# Sequence variants of a nanobody designed against a DUF1330 domain-containing protein

The target was a DUF1330 domain-containing protein.

Target sequence: MPAYVLVEVSVHDAQTYERYKQLAPPSLKAYGGRYLVKGGPTQALEGTWQPPRFVLLEFPSVELARAWWASPEYAAAKALRHESAHSIMLLVEGVPATTPVTEVGESPA

Starting nanobody (VHH), numbered sequentially along the chain: EVQLVESGGGLVQPGGSLRLSCAASGFTDFTYLMSWVRQAPGKGLEWVAVISGHGSYKDYVDSVKGRFTISRDNAKKSLYLQMNSLRAEDTAVYYCARYGYGYYRDPDAYDVRGQGTLVTVSS

Backbone model:
Amino acid sequence: MPAYVLVEVSVHDAQTYERYKQLAPPSLKAYGGRYLVKGGPTQALEGTWQPPRFVLLEFPSVELARAWWASPEYAAAKALRHESAHSIMLLVEGVPATTPVTEVGESPA
Amino acid sequence: EVQLVESGGGLVQPGGSLRLSCAASGFTDFTYLMSWVRQAPGKGLEWVAVISGHGSYKDYVDSVKGRFTISRDNAKKSLYLQMNSLRAEDTAVYYCARYGYGYYRDPDAYDVRGQGTLVTVSS
Repeated sequence: MPAYVLVEVSVHDAQTYERYKQLAPPSLKAYGGRYLVKGGPTQALEGTWQPPRFVLLEFPSVELARAWWASPEYAAAKALRHESAHSIMLLVEGVPATTPVTEVGESPA
Repeated sequence: EVQLVESGGGLVQPGGSLRLSCAASGFTDFTYLMSWVRQAPGKGLEWVAVISGHGSYKDYVDSVKGRFTISRDNAKKSLYLQMNSLRAEDTAVYYCARYGYGYYRDPDAYDVRGQGTLVTVSS
């Protein structure tokens, strides 16, 4: 199963947070992580939830996402994020990578 | 231009050992999540093992656990697979592969692959 890390971020030190944004991407590569959303604009379709900044990461598995978060490679970036922002991070297991569903049929096992 | 070149394959008897190597070139830095995948005669690709960019996370397909060991030497831009207690069903072309995106056990998740090295396990 691929996995996702959802991050809501409220930045209170923009300079330090910009340094975080420089350090974080190399740590992702080592664990197969990539950005799907990196602070892009958000629009509430229902309800009142409107995060100040939203990041969505994809990882090859829950285990690799957890290993990244706890890793030496991420440690310096993590410290900068803690220093510069309030954040909430949620690790979510995704659905299996699947064949294209262009017809009525069963997914491969 | 990034390239991966596998070596170390050959003919070996059941119960024997081989060590595969993968030399990377064209990488500015060699800290990607990396895997070995294999293709047995007449079969599709099968993921075999994965290693994180600095070696702290490793995983293996169940059929090779306890027999195969993935490792890397980032200073030499090299990836290795130590294969012990080889069996006939390990006969395949082995490829070194760089992770792209998706599920790491899906061979289609890998965006760069070498030409492969043939391992034949036969009496």

All structures were predicted, and the effect of each replacement was judged from a computed score of the interface rather than measured.

## CDR2 and CDR3 near target Arg34 and the Glu58 to Ala67 segment

Step 1 made the replacement Y57F in the binder's CDR2, and predicted binding was weaker than for the starting design. Tyr57 had rested against target Leu64 and Ala67, whereas Phe57 lay against Glu63 and Leu64. The side chains differ only by a hydroxyl, which may have helped position the ring on this helix. The starting design remained the parent, the best design so far, from which the next variant was made.

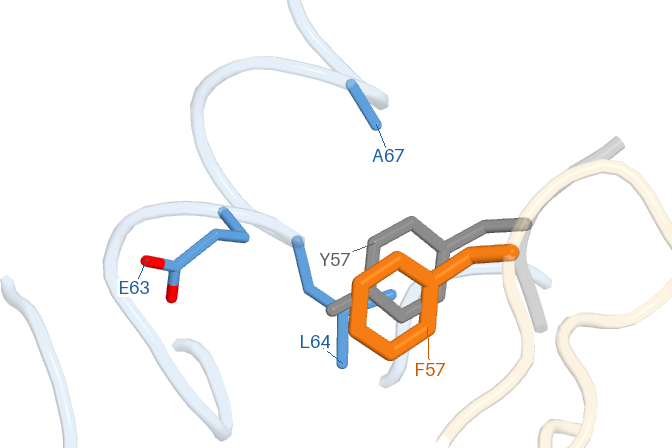
Y57F near target Glu63, Leu64 and Ala67, with the old side chain in gray, the new one in orange and target residues in blue. Only one of the repeated predictions is pictured each time, with dashes for its possible hydrogen bonds; the text counts only contacts that most of the models share.

Step 2 combined Y99L and Y101H in CDR3 and left predicted binding about the same. Leu99 touched target Gly32 and Pro60, and His101 touched target Arg34, as the tyrosines had. The backbone of binder Gly102 gained a hydrogen bond to target Glu58. The replacements could each have been neutral or could have offset one another, and neither was kept.

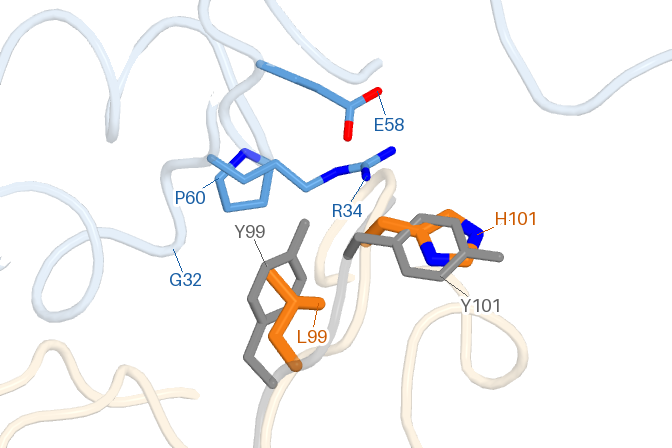
Y99L and Y101H with target Gly32, Arg34, Glu58 and Pro60.

In step 3, Y101R gave stronger predicted binding. Like the tyrosine, Arg101 lay against target Arg34, but it also reached target Glu58 and formed a salt bridge. That attraction may have outweighed the cost of bringing two positive side chains together. This variant became the parent.

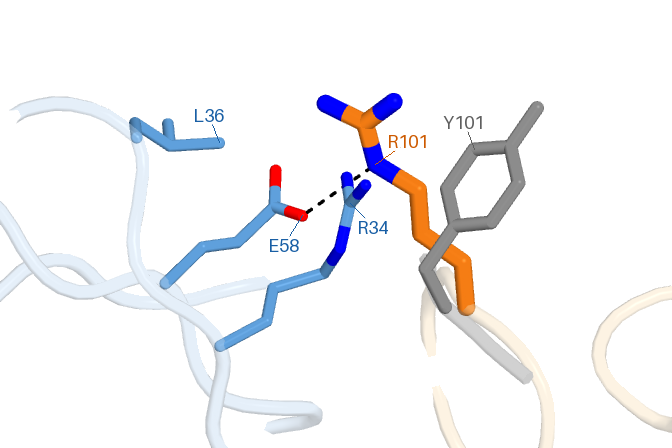
Y101R with target Arg34, Leu36 and Glu58.

Step 4, R101Q, was comparable to the new parent by the score. Glutamine gave up the salt bridge to target Glu58, but it also removed the like-charge pairing with target Arg34 and formed a hydrogen bond to that residue. The loss and the gains plausibly balanced, and Arg101 was retained.

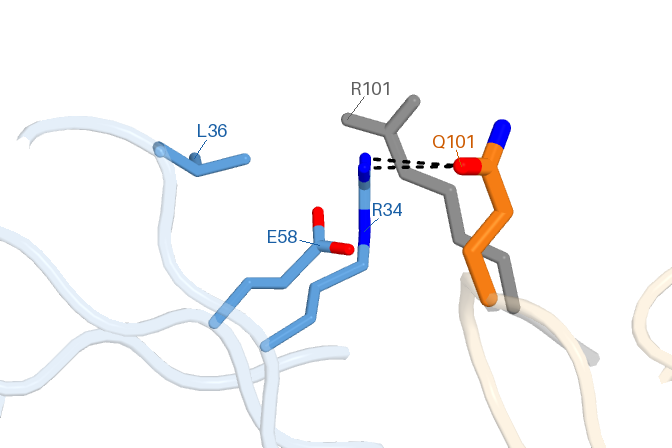
R101Q with target Arg34, Leu36 and Glu58.

With R101H in step 5, predicted binding was again essentially unchanged. His101 touched only target Arg34, and contacts from binder Tyr57 to target Ala67 and from binder Tyr103 to target Ser61 disappeared. Since glutamine and histidine both matched arginine, the salt bridge seemed dispensable, and part of the gain in step 3 may have come from removing tyrosine. The parent was unchanged.

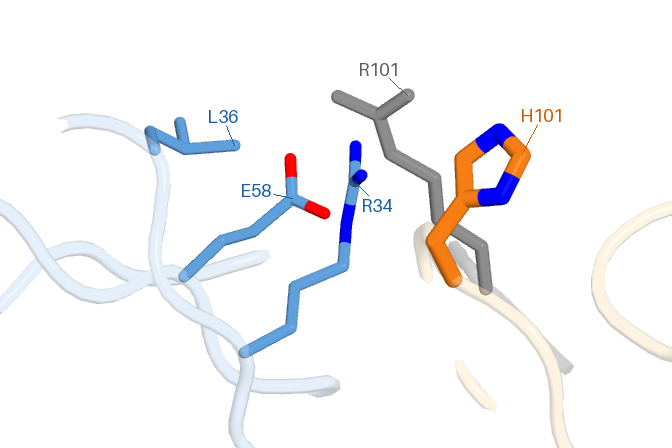
R101H with target Arg34, Leu36 and Glu58.

## CDR1 and CDR2 around target Lys29 to Gly32

Step 6 introduced S52V in CDR2, which scored about level with the parent. Valine, still fairly small, sat against target Tyr31 as serine had. Binder Leu33 lost its backbone hydrogen bond with target Lys29 and its contact with target Leu64, while binder His54 lost its hydrogen bond to target Glu73. The contacts did not explain why these losses were tolerated. Ser52 was kept.

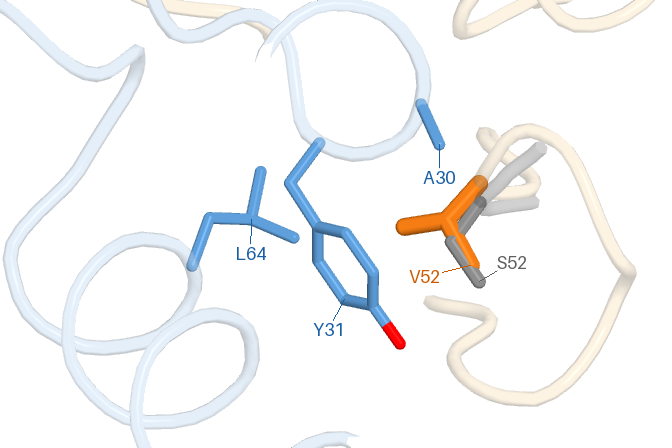
S52V with target Ala30, Tyr31 and Leu64.

Step 7 paired L33Q in CDR1 with S56R in CDR2, and predicted binding was far weaker. Leu33 had contacted target Tyr31, Gly32 and Leu64 and shared a backbone hydrogen bond with Lys29, but Gln33 touched only Gly32. Arg56 lay against target Pro72 and formed a salt bridge with Glu73, residues that serine had only grazed. The lost nonpolar packing at position 33 was the likelier cause, although this step did not separate the replacements. Both were discarded.

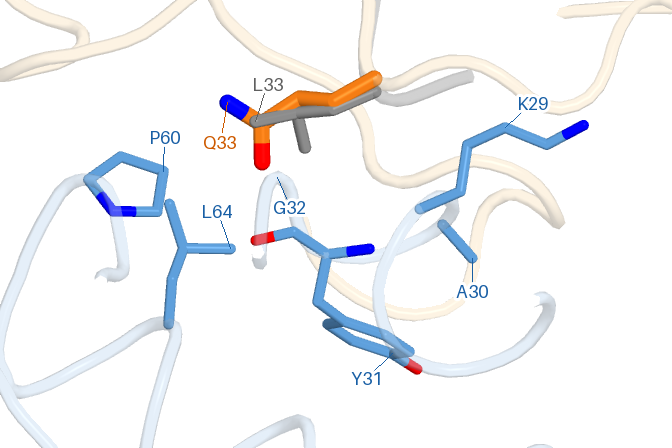
L33Q with target Lys29, Ala30, Tyr31, Gly32, Pro60 and Leu64.

The CDR1 replacement Y32D, in step 8, was superior by the score. Tyr32 had simply leaned on target Lys29, whereas Asp32 kept that contact and added a salt bridge. A carboxylate suits the lysine's positive charge, and this apparently more than made up for losing the backbone hydrogen bond between binder Leu33 and the same lysine. The new parent carried Asp32 and Arg101.

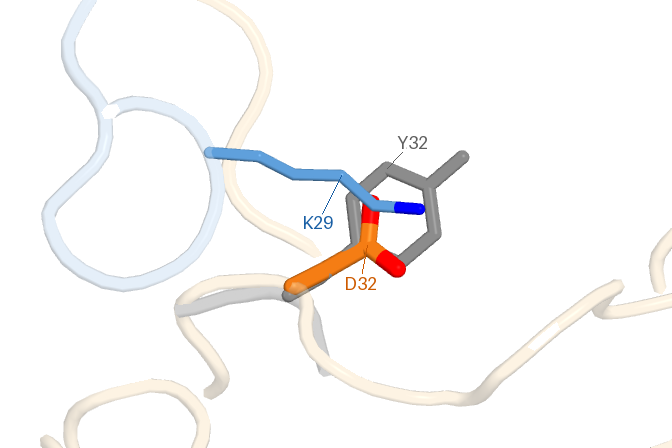
Y32D with target Lys29.

## The loops facing target Met1, Lys29, Tyr31 and Pro60

Step 9, Y103I in CDR3, weakened predicted binding. Tyr103 had spanned target Met1 and Ser61, while the shorter, branched isoleucine touched Met1 and Pro2. The salt bridge from binder Asp32 to target Lys29 and a hydrogen bond from binder Ser56 to target Glu73 were also lost, so the penalty may have reflected a wider shift in the interface. Tyr103 stayed.

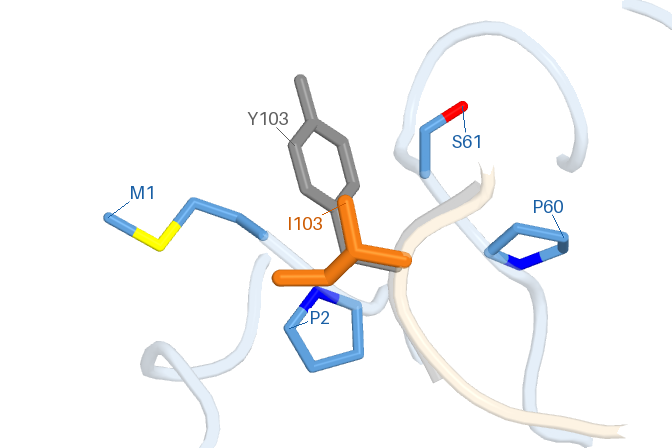
Y103I with target Met1, Pro2, Pro60 and Ser61.

Step 10 made S52F and Y99I together, and the variant was far inferior by the score. In the parent, Ser52 met target Tyr31, and Tyr99 met target Gly32 and Pro60. The variant could not be placed reliably on the target, so its contacts offered no explanation. Crowding by a phenyl ring at position 52 was plausible, but either replacement could have been responsible, and neither was carried forward.

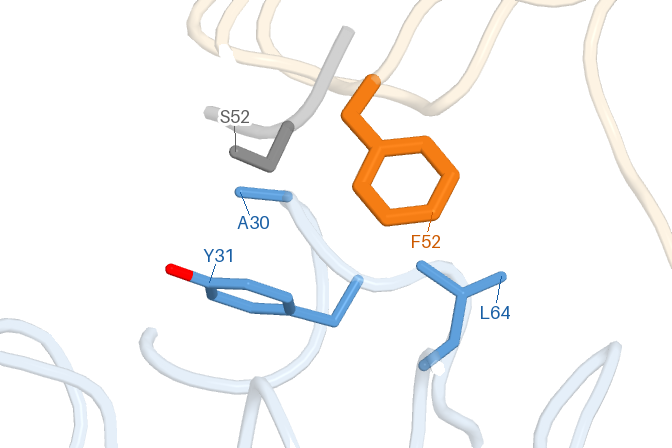
S52F with target Ala30, Tyr31 and Leu64.

In step 11, D29P in CDR1 made predicted binding much weaker. Binder Asp29 had formed a salt bridge with target Lys29, which proline hardly reached. Proline both removes the charge and restricts the backbone, and either effect could have mattered. A new hydrogen bond from binder Ser56 to target Tyr31 did not compensate, and Asp29 was retained.

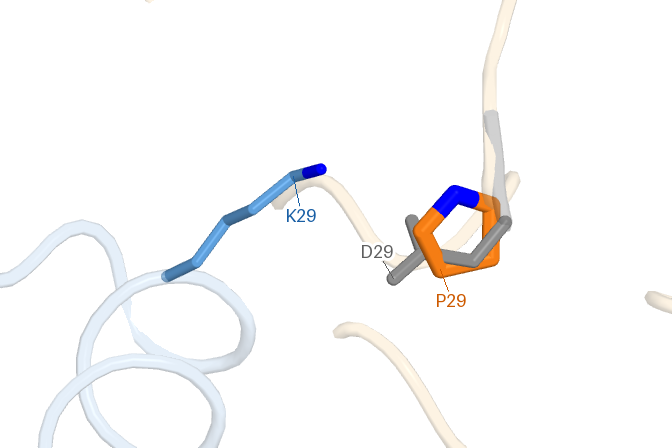
D29P with target Lys29.

Step 12 tested Y99L alone, and it was inferior to the parent by the score. Leucine kept the tyrosine's contacts with target Gly32 and Pro60. Elsewhere, binder Ser56 switched its hydrogen bond from target Glu73 to Tyr31, binder Tyr57 traded target Ala67 for Glu63, and binder Tyr104 gained a backbone hydrogen bond with target Pro60. These exchanges gave no clear cause, though a flat ring may cover a glycine and proline surface better than leucine does. In step 2, Y101H may have masked the same cost. Tyr99 was kept.

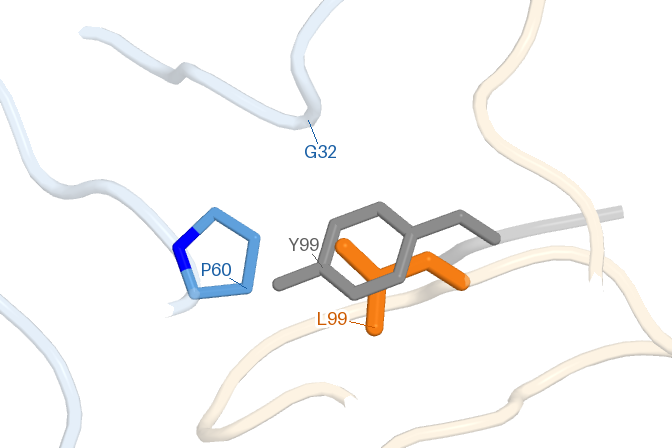
Y99L with target Gly32 and Pro60.

After S52L in step 13, predicted binding was far weaker. Leucine kept serine's contact with target Tyr31 and extended to Leu64. Binder Tyr103 also reached target Pro2, and binder Tyr104 made a backbone hydrogen bond with target Pro60. In CDR1, however, Asp32 lost its packing against target Lys29, and Leu33 came away from target Tyr31 and Gly32. The larger side chain may have wedged that loop off the surface. The parent kept Ser52.

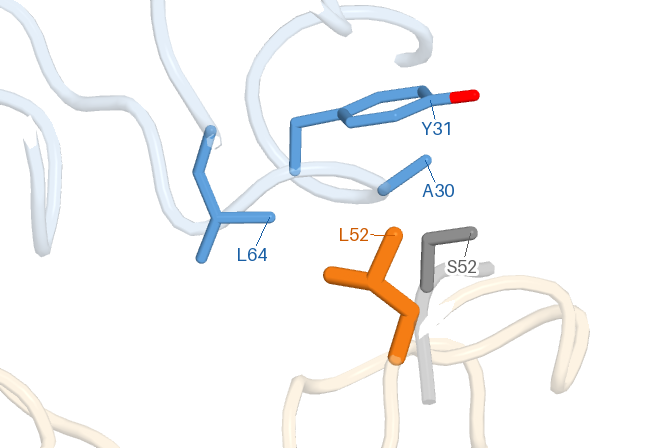
S52L with target Ala30, Tyr31 and Leu64.

## CDR1 and CDR2 at target Glu73, Lys29 and Tyr31

Step 14, H54S in CDR2, was markedly inferior by the score. Serine still hydrogen-bonded to target Glu73 and added a backbone hydrogen bond, but the histidine's packing against that residue was gone, suggesting that the ring mattered. Binder Asp32 also lost its salt bridge and binder Tyr103 left target Ser61, while binder Ser56 turned from target Glu73 to Tyr31 and binder Tyr57 picked up target Glu63. His54 was retained.

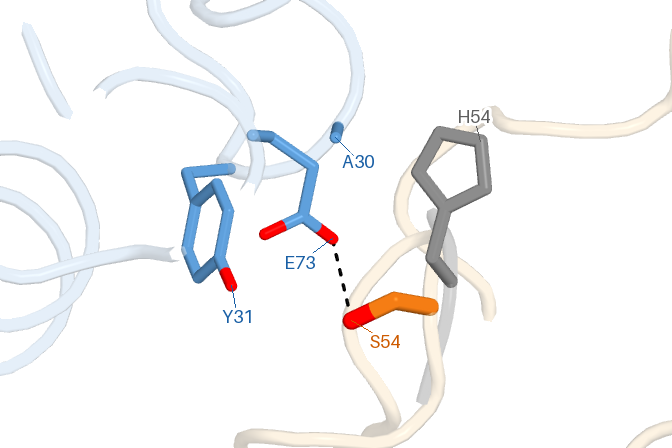
H54S with target Ala30, Tyr31 and Glu73.

In step 15, D32S gave weaker predicted binding. The short, neutral serine only brushed target Lys29, losing both the packing and the salt bridge that aspartate had supplied. Together with step 8, this suggested a preference for an acidic side chain that can reach the lysine. The replacement was dropped.

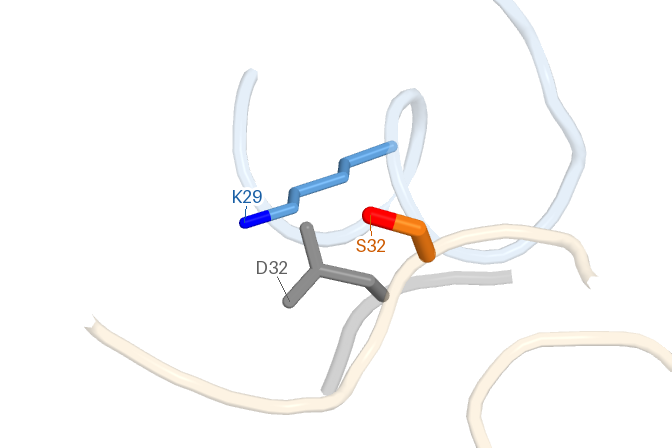
D32S with target Lys29.

Step 16 combined D32E with S56R, and predicted binding was stronger. Glu32 stayed against target Lys29 and kept the negative charge, though not the salt bridge. Arg56 exchanged serine's hydrogen bond to target Glu73 for a salt bridge and lay along Pro72 and Glu73. Binder Leu33 shifted from target Tyr31 to Pro60, and binder Tyr57 from target Ala67 to Glu63. The arginine's contacts were a plausible source of the gain, but neither replacement was tested alone. Its presence here also pointed to L33Q as the liability in step 7. Both replacements entered the parent.

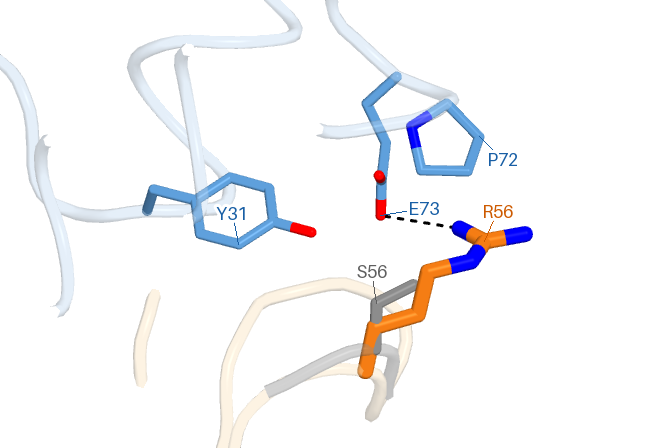
S56R with target Tyr31, Pro72 and Glu73.

Step 17, S52D, was far inferior to this parent by the score and was not kept. Ser52 had rested on target Tyr31, but the variant's placement was too uncertain for contacts to be assigned. Because the similarly sized valine had been tolerated, the cost may have come from confining a negative charge at the interface.

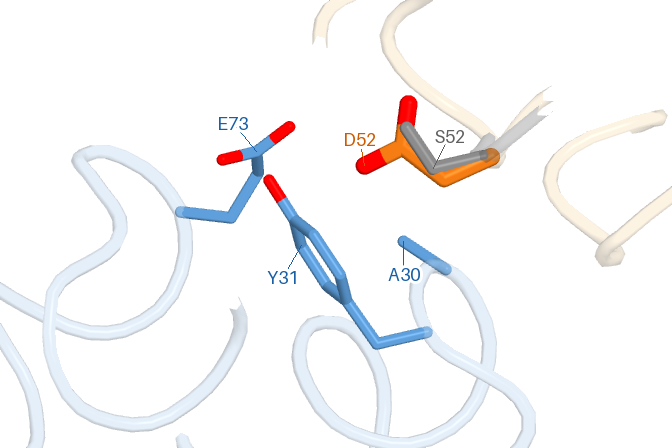
S52D, with the variant laid onto the parent's pose, beside target Ala30, Tyr31 and Glu73.

## The interface as a whole

The best design was the variant from step 16, which differed from the start by Y32E, S56R and Y101R. Its predicted binding was far stronger than that of the starting nanobody, and its interface was modelled with confidence.

Final sequence: EVQLVESGGGLVQPGGSLRLSCAASGFTDFTELMSWVRQAPGKGLEWVAVISGHGRYKDYVDSVKGRFTISRDNAKKSLYLQMNSLRAEDTAVYYCARYGRGYYRDPDAYDVRGQGTLVTVSS

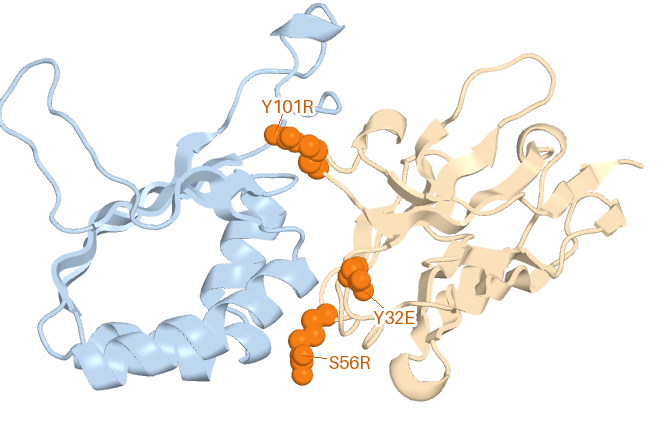
The final complex, with the target in pale blue, the binder in pale orange and the side chains that differ from the start as orange spheres.

In CDR1, the predictions favored acidic side chains around target Lys29, with binder Asp29 forming a salt bridge and aspartate or glutamate at position 32. Beside them, nonpolar Leu33 covered target Gly32, Pro60 and Leu64. In CDR2, they favored a small, uncharged residue at position 52, next to the backbone hydrogen bond from binder Gly53 to target Ala30. The best design engaged target Glu73 with both the ring of His54 and the positive charge of Arg56.

Tyrosine was preferred to the alternatives tried at binder positions 57, 99 and 103. Tyr104, which lay against target Pro60, Ser61 and Leu64, was never varied. Binder position 101 was more permissive: arginine, glutamine and histidine scored alike, and the final model lacked the salt bridge to target Glu58.

The predictions argued against bulk or negative charge at binder position 52, proline at 29, serine at 32 or 54 and, less certainly, a polar residue at 33. Overall, they favored complementary charges at target Lys29 and Glu73, with the close leucine and tyrosine packing left intact.